Mutating a nanobody against ribosomal protein bS20

The target is bacterial small ribosomal subunit protein bS20: MANTKTAKKQILVSRRNQERNVHFKTMLKTSIKKARTAMAGEDKEAAKAALDAAVKRIYKSATKRLIKKQNASRKVSRLMLAFNRQFGEKAEA

The starting binder is a nanobody, numbered sequentially along its chain: QVQLVESGGGLVQAGGSLRLSCAASGRTDNILAMGWFRQAPGKEREFVAVVHWGDGGTDYAHSVKGRFTISRDNAKNTVYLQMNSLKPEDTAVYYCAVLYLEEYHRVRWYWGQGTQVTVSS

Co-folded model of the target and the binder:
Amino acid sequence: MANTKTAKKQILVSRRNQERNVHFKTMLKTSIKKARTAMAGEDKEAAKAALDAAVKRIYKSATKRLIKKQNASRKVSRLMLAFNRQFGEKAEA
Amino acid sequence: QVQLVESGGGLVQAGGSLRLSCAASGRTDNILAMGWFRQAPGKEREFVAVVHWGDGGTDYAHSVKGRFTISRDNAKNTVYLQMNSLKPEDTAVYYCAVLYLEEYHRVRWYWGQGTQVTVSS
């Protein structure tokens, strides 16, 4: 009987965590899509802003263990390369 | 700060080979990728090759696939670019580049001084 009360609490906590994780995964997918969509356009500043937002979301997702750090790094580097391919990157001193 | 030291450039005949190297020092704890860009006179800097530091995967510009090979030595934070079957159109200043994760999840490229590669006919 003590396990029944504990089991009910674990079910409620598990549902809360699952719903929150789905929300964060959806936000991640949306943010990456926005960045790639903006990169296909002509507005470099809008694309840079969307890229920066996606990078923050990727690392937030890695912190929450929704994705592995290795995946986060690869996602970021490929987004940065895609940005460079579309808009170029000038040398900085 | 991340410091990059490049070497290996020079003058070579068409069809020849060169090997570039680049070592990163200083703050190397948050490297996401290392690789090479190049800039020919009057042109914008273009991507050549990269190693993604997390999983060791590589990506190449279409124009160099099959001729150039990037590799790394993780222990030394060093990348190498083996350039084979060189063509005059490969003539450029080659820049080592590091993609680094800074504070507050800001990500930026750091650049070496560049090394000249000249391919003569």

All structures and effects on binding here are computed predictions, not measurements.

Step 1. Problem: Does the binder attach better with L32M in CDR1 plus L99V and H105M in CDR3? Solution: No, it is predicted to attach far less well. In the starting design, binder L32 rests against target Y59, S73 and V76, binder L99 against target S77 and M80, and binder H105 against target Y59. The variant cannot be placed reliably on the target. Reshaping these side chains together may spoil the fit, but no single mutation can be blamed. The starting sequence remains the working design.

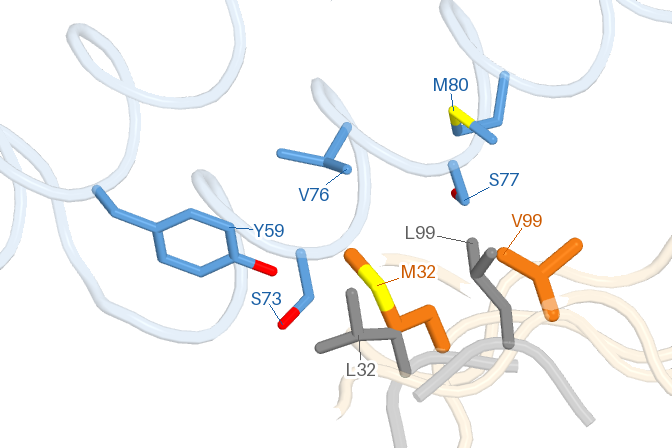
Binder mutations L32M and L99V, with old side chains in gray, new ones in orange, and target Y59, S73, V76, S77 and M80 in blue. In every panel, a dashed line is a polar contact in that particular model; some don't hold up in repeat predictions, and the text doesn't count them.

Step 2. Problem: With L32M in CDR1, V50S in CDR2 and V107T in CDR3, would the complex be more or less stable? Solution: Far less stable, by prediction, and the mutations are dropped. Beforehand, binder V50 grazes target L81 and binder V107 lies against target V55, V76 and M80. Afterward, no dependable binding arrangement emerges. Serine and threonine bring hydroxyl groups to a greasy surface, a plausible cost, although L32M, shared with step 1, could also be responsible.

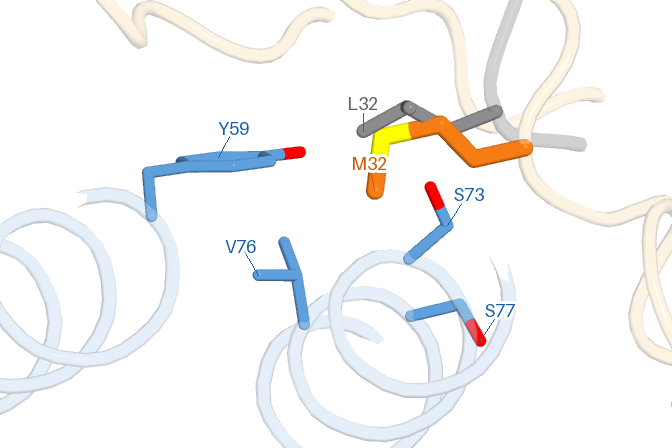
Binder mutation L32M beside target Y59, S73, V76 and S77.

Step 3. Problem: What is the likely effect of L101V in the binder's CDR3? Solution: A predicted gain in binding. Valine leans on target Y59 just as leucine does. The new contacts lie elsewhere, with binder F47 reaching target R85 and binder W109 reaching target N84. The shorter side chain may let the binder settle more closely while keeping a nonpolar contact with the tyrosine. L101V enters the working design.

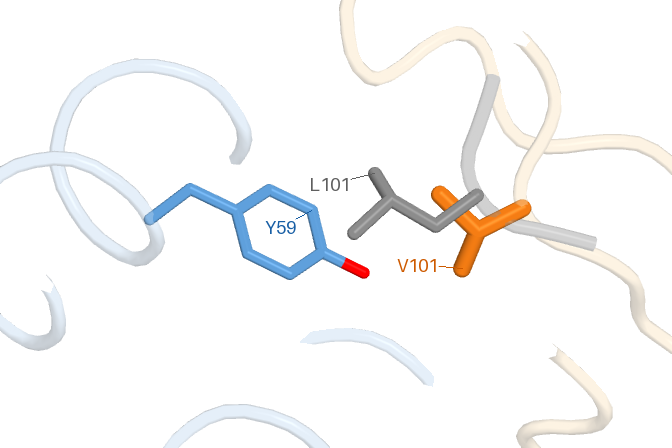
Binder mutation L101V beside target Y59.

Step 4. Problem: Does the binder hold the target better after D55Y in CDR2? Solution: No, its predicted hold is far weaker. Binder D55 lies against target R74 and forms a salt bridge with it, whereas the tyrosine variant has no trustworthy placement. A bulky, neutral ring cannot supply that charge pairing, which may explain the loss. The working design keeps D55.

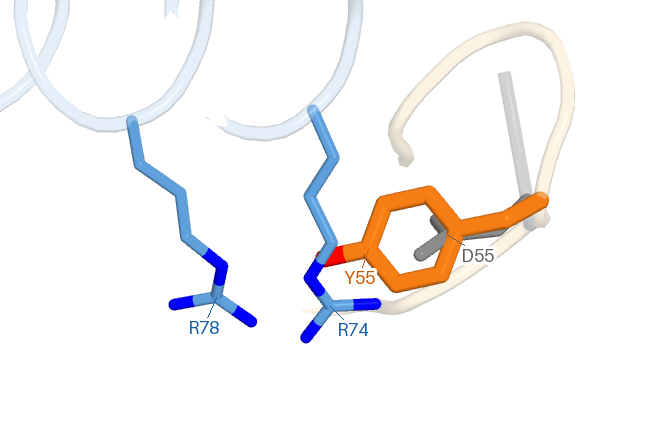
Binder mutation D55Y, overlaid on the earlier design's pose, with target R74 and R78.

Step 5. Problem: If the binder takes G54R and D55N in CDR2 and V107I in CDR3, is the complex more or less stable? Solution: Much less stable in the prediction, so none is kept. In the working design, binder G54 brushes target Q70, binder D55 pairs with target R74, and binder V107 meets target V76 and M80. The variant's contacts are too uncertain to read. Removing a negative charge and adding a positive one near R74 could cause repulsion, but this step cannot separate that from the extra bulk of isoleucine.

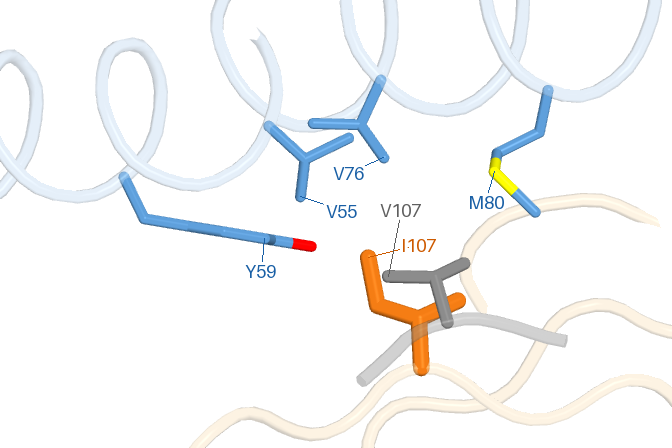
Binder mutation V107I, overlaid on the earlier design's pose, with target V55, Y59, V76 and M80.

Step 6. Problem: What is D55S, in the binder's CDR2, likely to do? Solution: A large loss in binding is predicted, and D55 stays. Serine is small and can form hydrogen bonds, but it cannot make aspartate's salt bridge to target R74, and no convincing complex results. This suggests that bulk alone does not account for the tyrosine result in step 4.

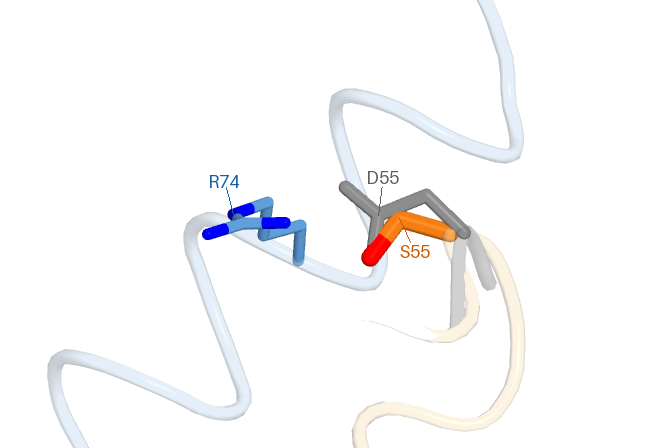
Binder mutation D55S, overlaid on the earlier design's pose, with target R74.

Step 7. Problem: Does the binder attach better with D55N alone? Solution: No, predicted attachment is far poorer. Asparagine has nearly the shape of aspartate without the charge, making this the cleanest test of the salt bridge to target R74. The binder again has no reliable position, so the negative charge appears to be what matters. This mutation could by itself account for the loss in step 5. The working design is unchanged.

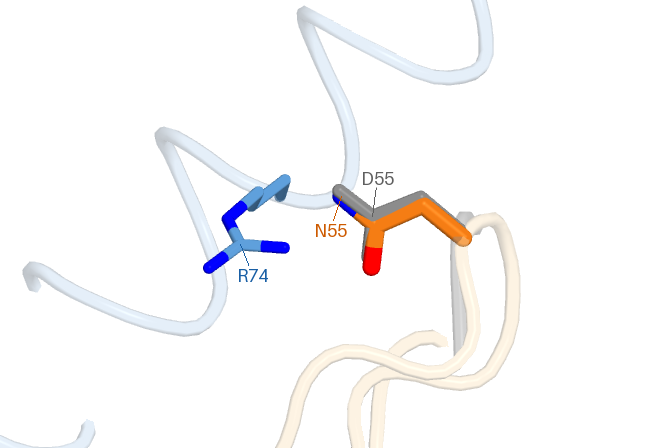
Binder mutation D55N, overlaid on the earlier design's pose, with target R74.

Step 8. Problem: Would W109N in the binder's CDR3 make the complex more or less stable? Solution: The modelled complex is far less stable. Binder W109 covers target L81 and N84, and with asparagine the partners have no clear arrangement. A small polar amide probably cannot replace the broad surface that tryptophan lays over the leucine. W109 is retained.

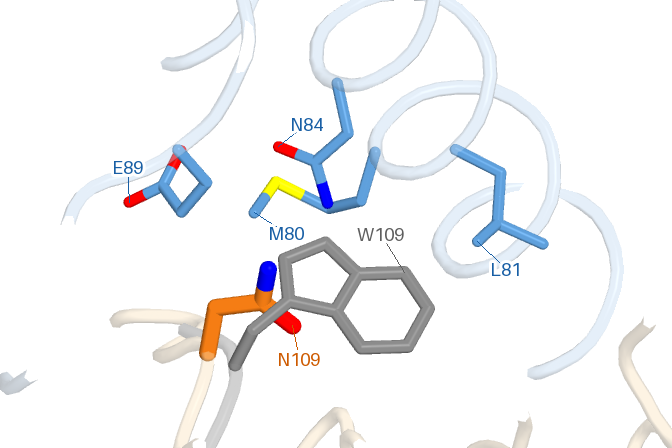
Binder mutation W109N among target M80, L81, N84 and E89.

Step 9. Problem: What is the likely effect of W109M at the same binder position? Solution: A predicted loss in binding, though milder than with asparagine. Methionine keeps the contact with target N84 but gives up target L81, as does binder F47. Binder V50 and L99 pick up L81, and binder L32 meets target S77, without making up the difference. A flexible nonpolar chain seems to replace only part of what the flat ring provides, so W109 stays.

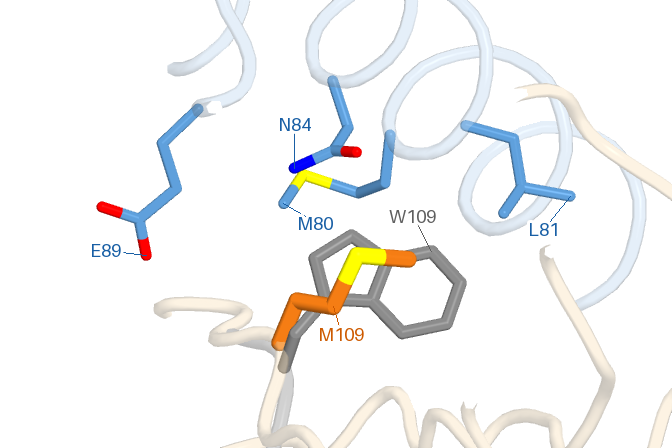
Binder mutation W109M among target M80, L81, N84 and E89.

Step 10. Problem: Does the binder attach better after G54A in CDR2? Solution: Yes, it is predicted to attach better. Glycine only skims target Q70, whereas alanine makes a backbone hydrogen bond to it and nestles against target S73 and R74. Binder H52 also gains contact with target L81, and binder W109 with target E89. The added methyl group may fill a small gap and steady the loop, since alanine allows fewer backbone shapes than glycine. G54A joins L101V in the working design.

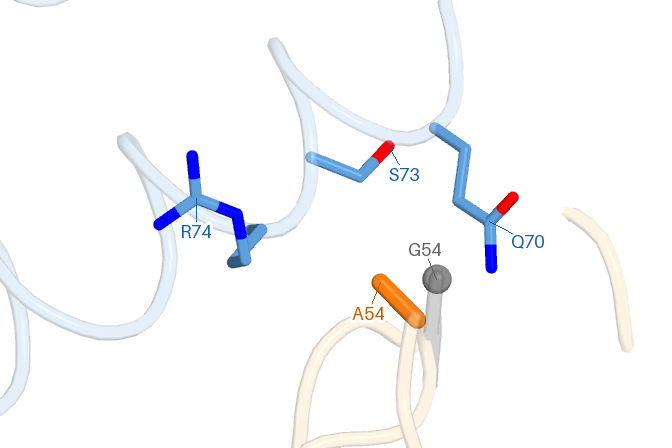
Binder mutation G54A beside target Q70, S73 and R74.

Step 11. Problem: With A54 now next door in the binder, does D55S make the complex more or less stable? Solution: Far less stable, as computed. In this working design, binder D55 still lies against target R74, but its salt bridge goes to target R78. The serine variant cannot be positioned with confidence. Whichever arginine is the partner, this positive patch seems to need a negative charge opposite it. D55 is kept.

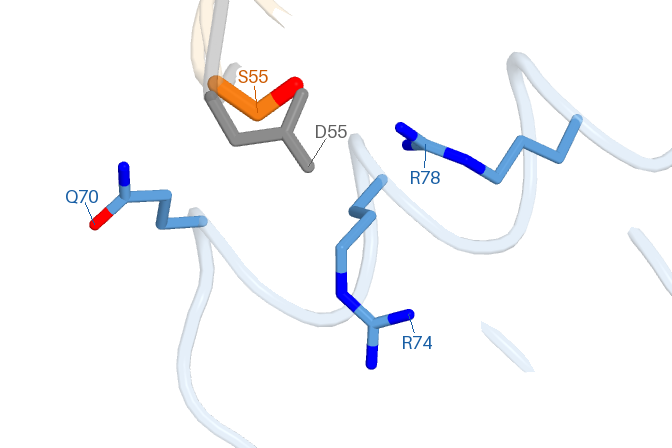
Binder mutation D55S, overlaid on the earlier design's pose, with target Q70, R74 and R78.

Step 12. Problem: What is A33R, in the binder's CDR1, likely to do? Solution: A large predicted loss in binding follows, and the mutation is discarded. Binder A33 makes only glancing contact with target S77, and the arginine variant yields no credible complex. A long, positive side chain may lack room here, and it would bring like charge toward target R78.

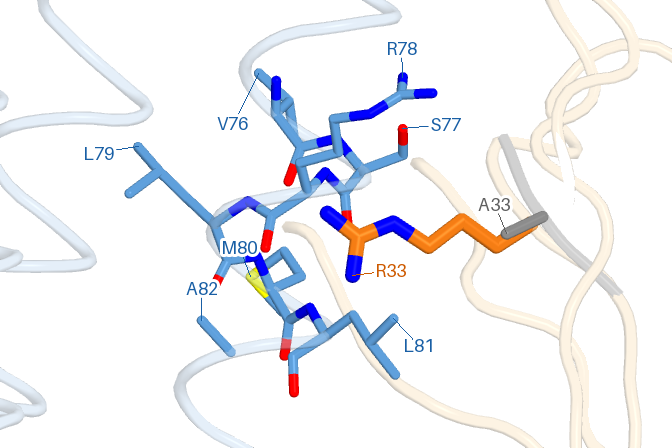
Binder mutation A33R, overlaid on the earlier design's pose, with target residues V76 through A82.

Step 13. Problem: Does the binder attach better with V101R, E103P and V107A together in CDR3? Solution: Yes, better attachment is predicted. Binder R101 keeps valine's contact with target Y59, while binder position 103 has no consistent target contact before or after. Binder A107 retains target M80 but lets go of Y59 and V76, and binder L32 also loses V76. In exchange, binder H105 gains target K56 and K60, and binder V50 gains target L81. Proline's stiffness and alanine's small size may reseat the loop, but the credit belongs to the set. All three enter the working design.

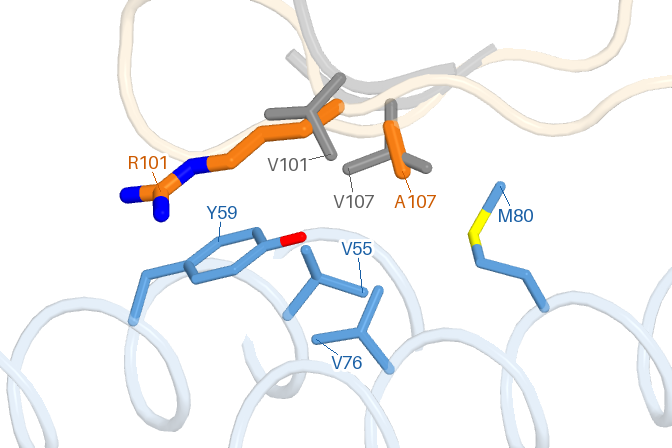
Binder mutations V107A and V101R with target V55, Y59, V76 and M80.

Step 14. Problem: Would R101K in the binder's CDR3 leave the complex more or less stable? Solution: About equally stable, by prediction. Lysine, like arginine, is long and positive and lies against target Y59. Leucine and valine also reach that ring, so the contact does not appear to depend on arginine's particular head group. The working design keeps R101.

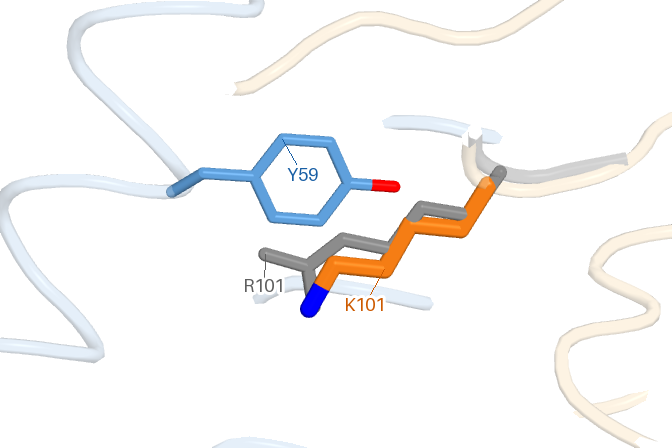
Binder mutation R101K beside target Y59.

Step 15. Problem: What is the likely effect of A33N in the binder's CDR1? Solution: No real change in predicted binding. Where alanine hardly reaches target S77, asparagine hydrogen bonds to both its side chain and its backbone. Binder L32 also gains packing and a backbone hydrogen bond with S77, but binder L99 loses S77 and binder W111 loses target N84. Those losses, and the cost of stripping water from an amide, may cancel the new bonds. A33 stays.

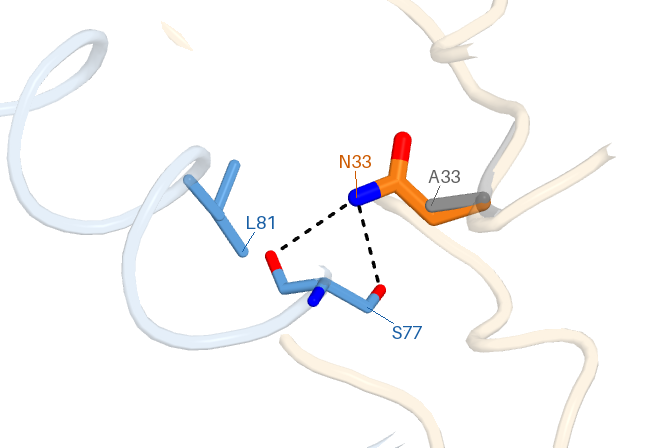
Binder mutation A33N beside target S77 and L81.

Step 16. Problem: Does the binder attach better with A33F in CDR1, V50F in CDR2 and R106Y in CDR3? Solution: No, it is expected to attach far less well, and none is adopted. Beforehand, binder V50 sits against target L81, while binder A33 just brushes target S77 and binder R106 just brushes target V55 and Y59. The variant's placement is unresolved. Aromatic rings in place of small side chains may crowd the target helix, though the individual effects are unknown.

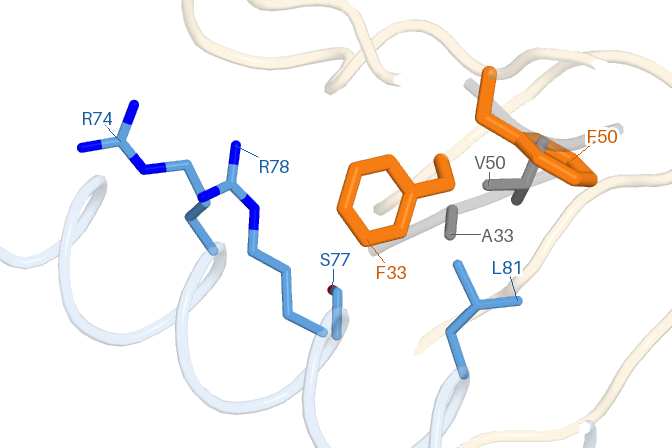
Binder mutations A33F and V50F with target R74, S77, R78 and L81.

Step 17. Problem: If R108A goes into the binder's CDR3, is the complex more or less stable? Solution: Its computed stability is about the same. Arginine and alanine alike only graze target M80, which suggests that this side chain contributes little to the interface. The working design keeps R108.

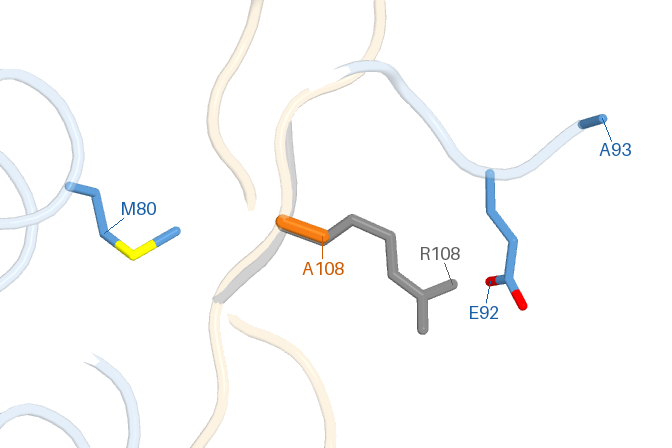
Binder mutation R108A with target M80, E92 and A93.

The best design carries G54A, R101 in place of L101, E103P and V107A, and is predicted to bind far better than the start, with a confidently modelled interface.

Its sequence is: QVQLVESGGGLVQAGGSLRLSCAASGRTDNILAMGWFRQAPGKEREFVAVVHWADGGTDYAHSVKGRFTISRDNAKNTVYLQMNSLKPEDTAVYYCAVLYREPYHRARWYWGQGTQVTVSS

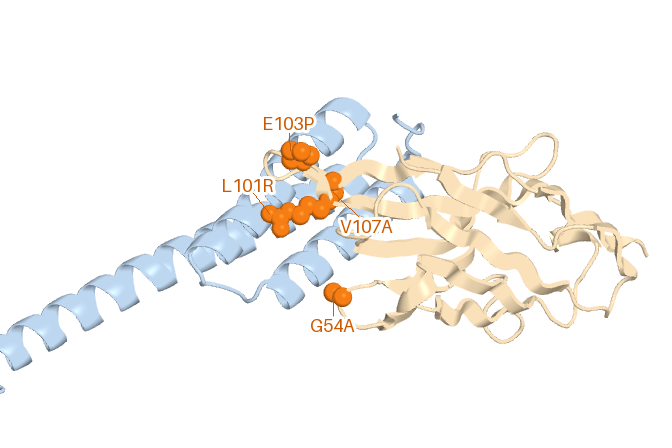
The whole final complex, with the target in pale blue, the binder in pale orange, and side chains that differ from the start as orange spheres.

Against this target, the predictions favor a negative charge at binder position 55, facing target R74 and R78. Beside it, they prefer alanine to glycine at position 54, against target Q70, S73 and R74. They also favor broad nonpolar cover for target M80 and L81, with tryptophan the best residue tried at binder position 109 and binder F47, V50, L99 and A107 sharing that surface. Binder H52 hydrogen bonds to target S77, though no step tests it.

At target Y59, arginine and lysine at binder position 101 are predicted to serve about equally, alongside binder H105. Binder R101, P103 and A107 are supported as an improvement only in combination. The predictions argue against neutralizing binder D55, shrinking W109 or placing arginine at position 33. Less certainly, because the evidence comes from combined mutations, they disfavor L32M, aromatic rings at positions 33 and 50, and hydroxyl groups at positions 50 and 107.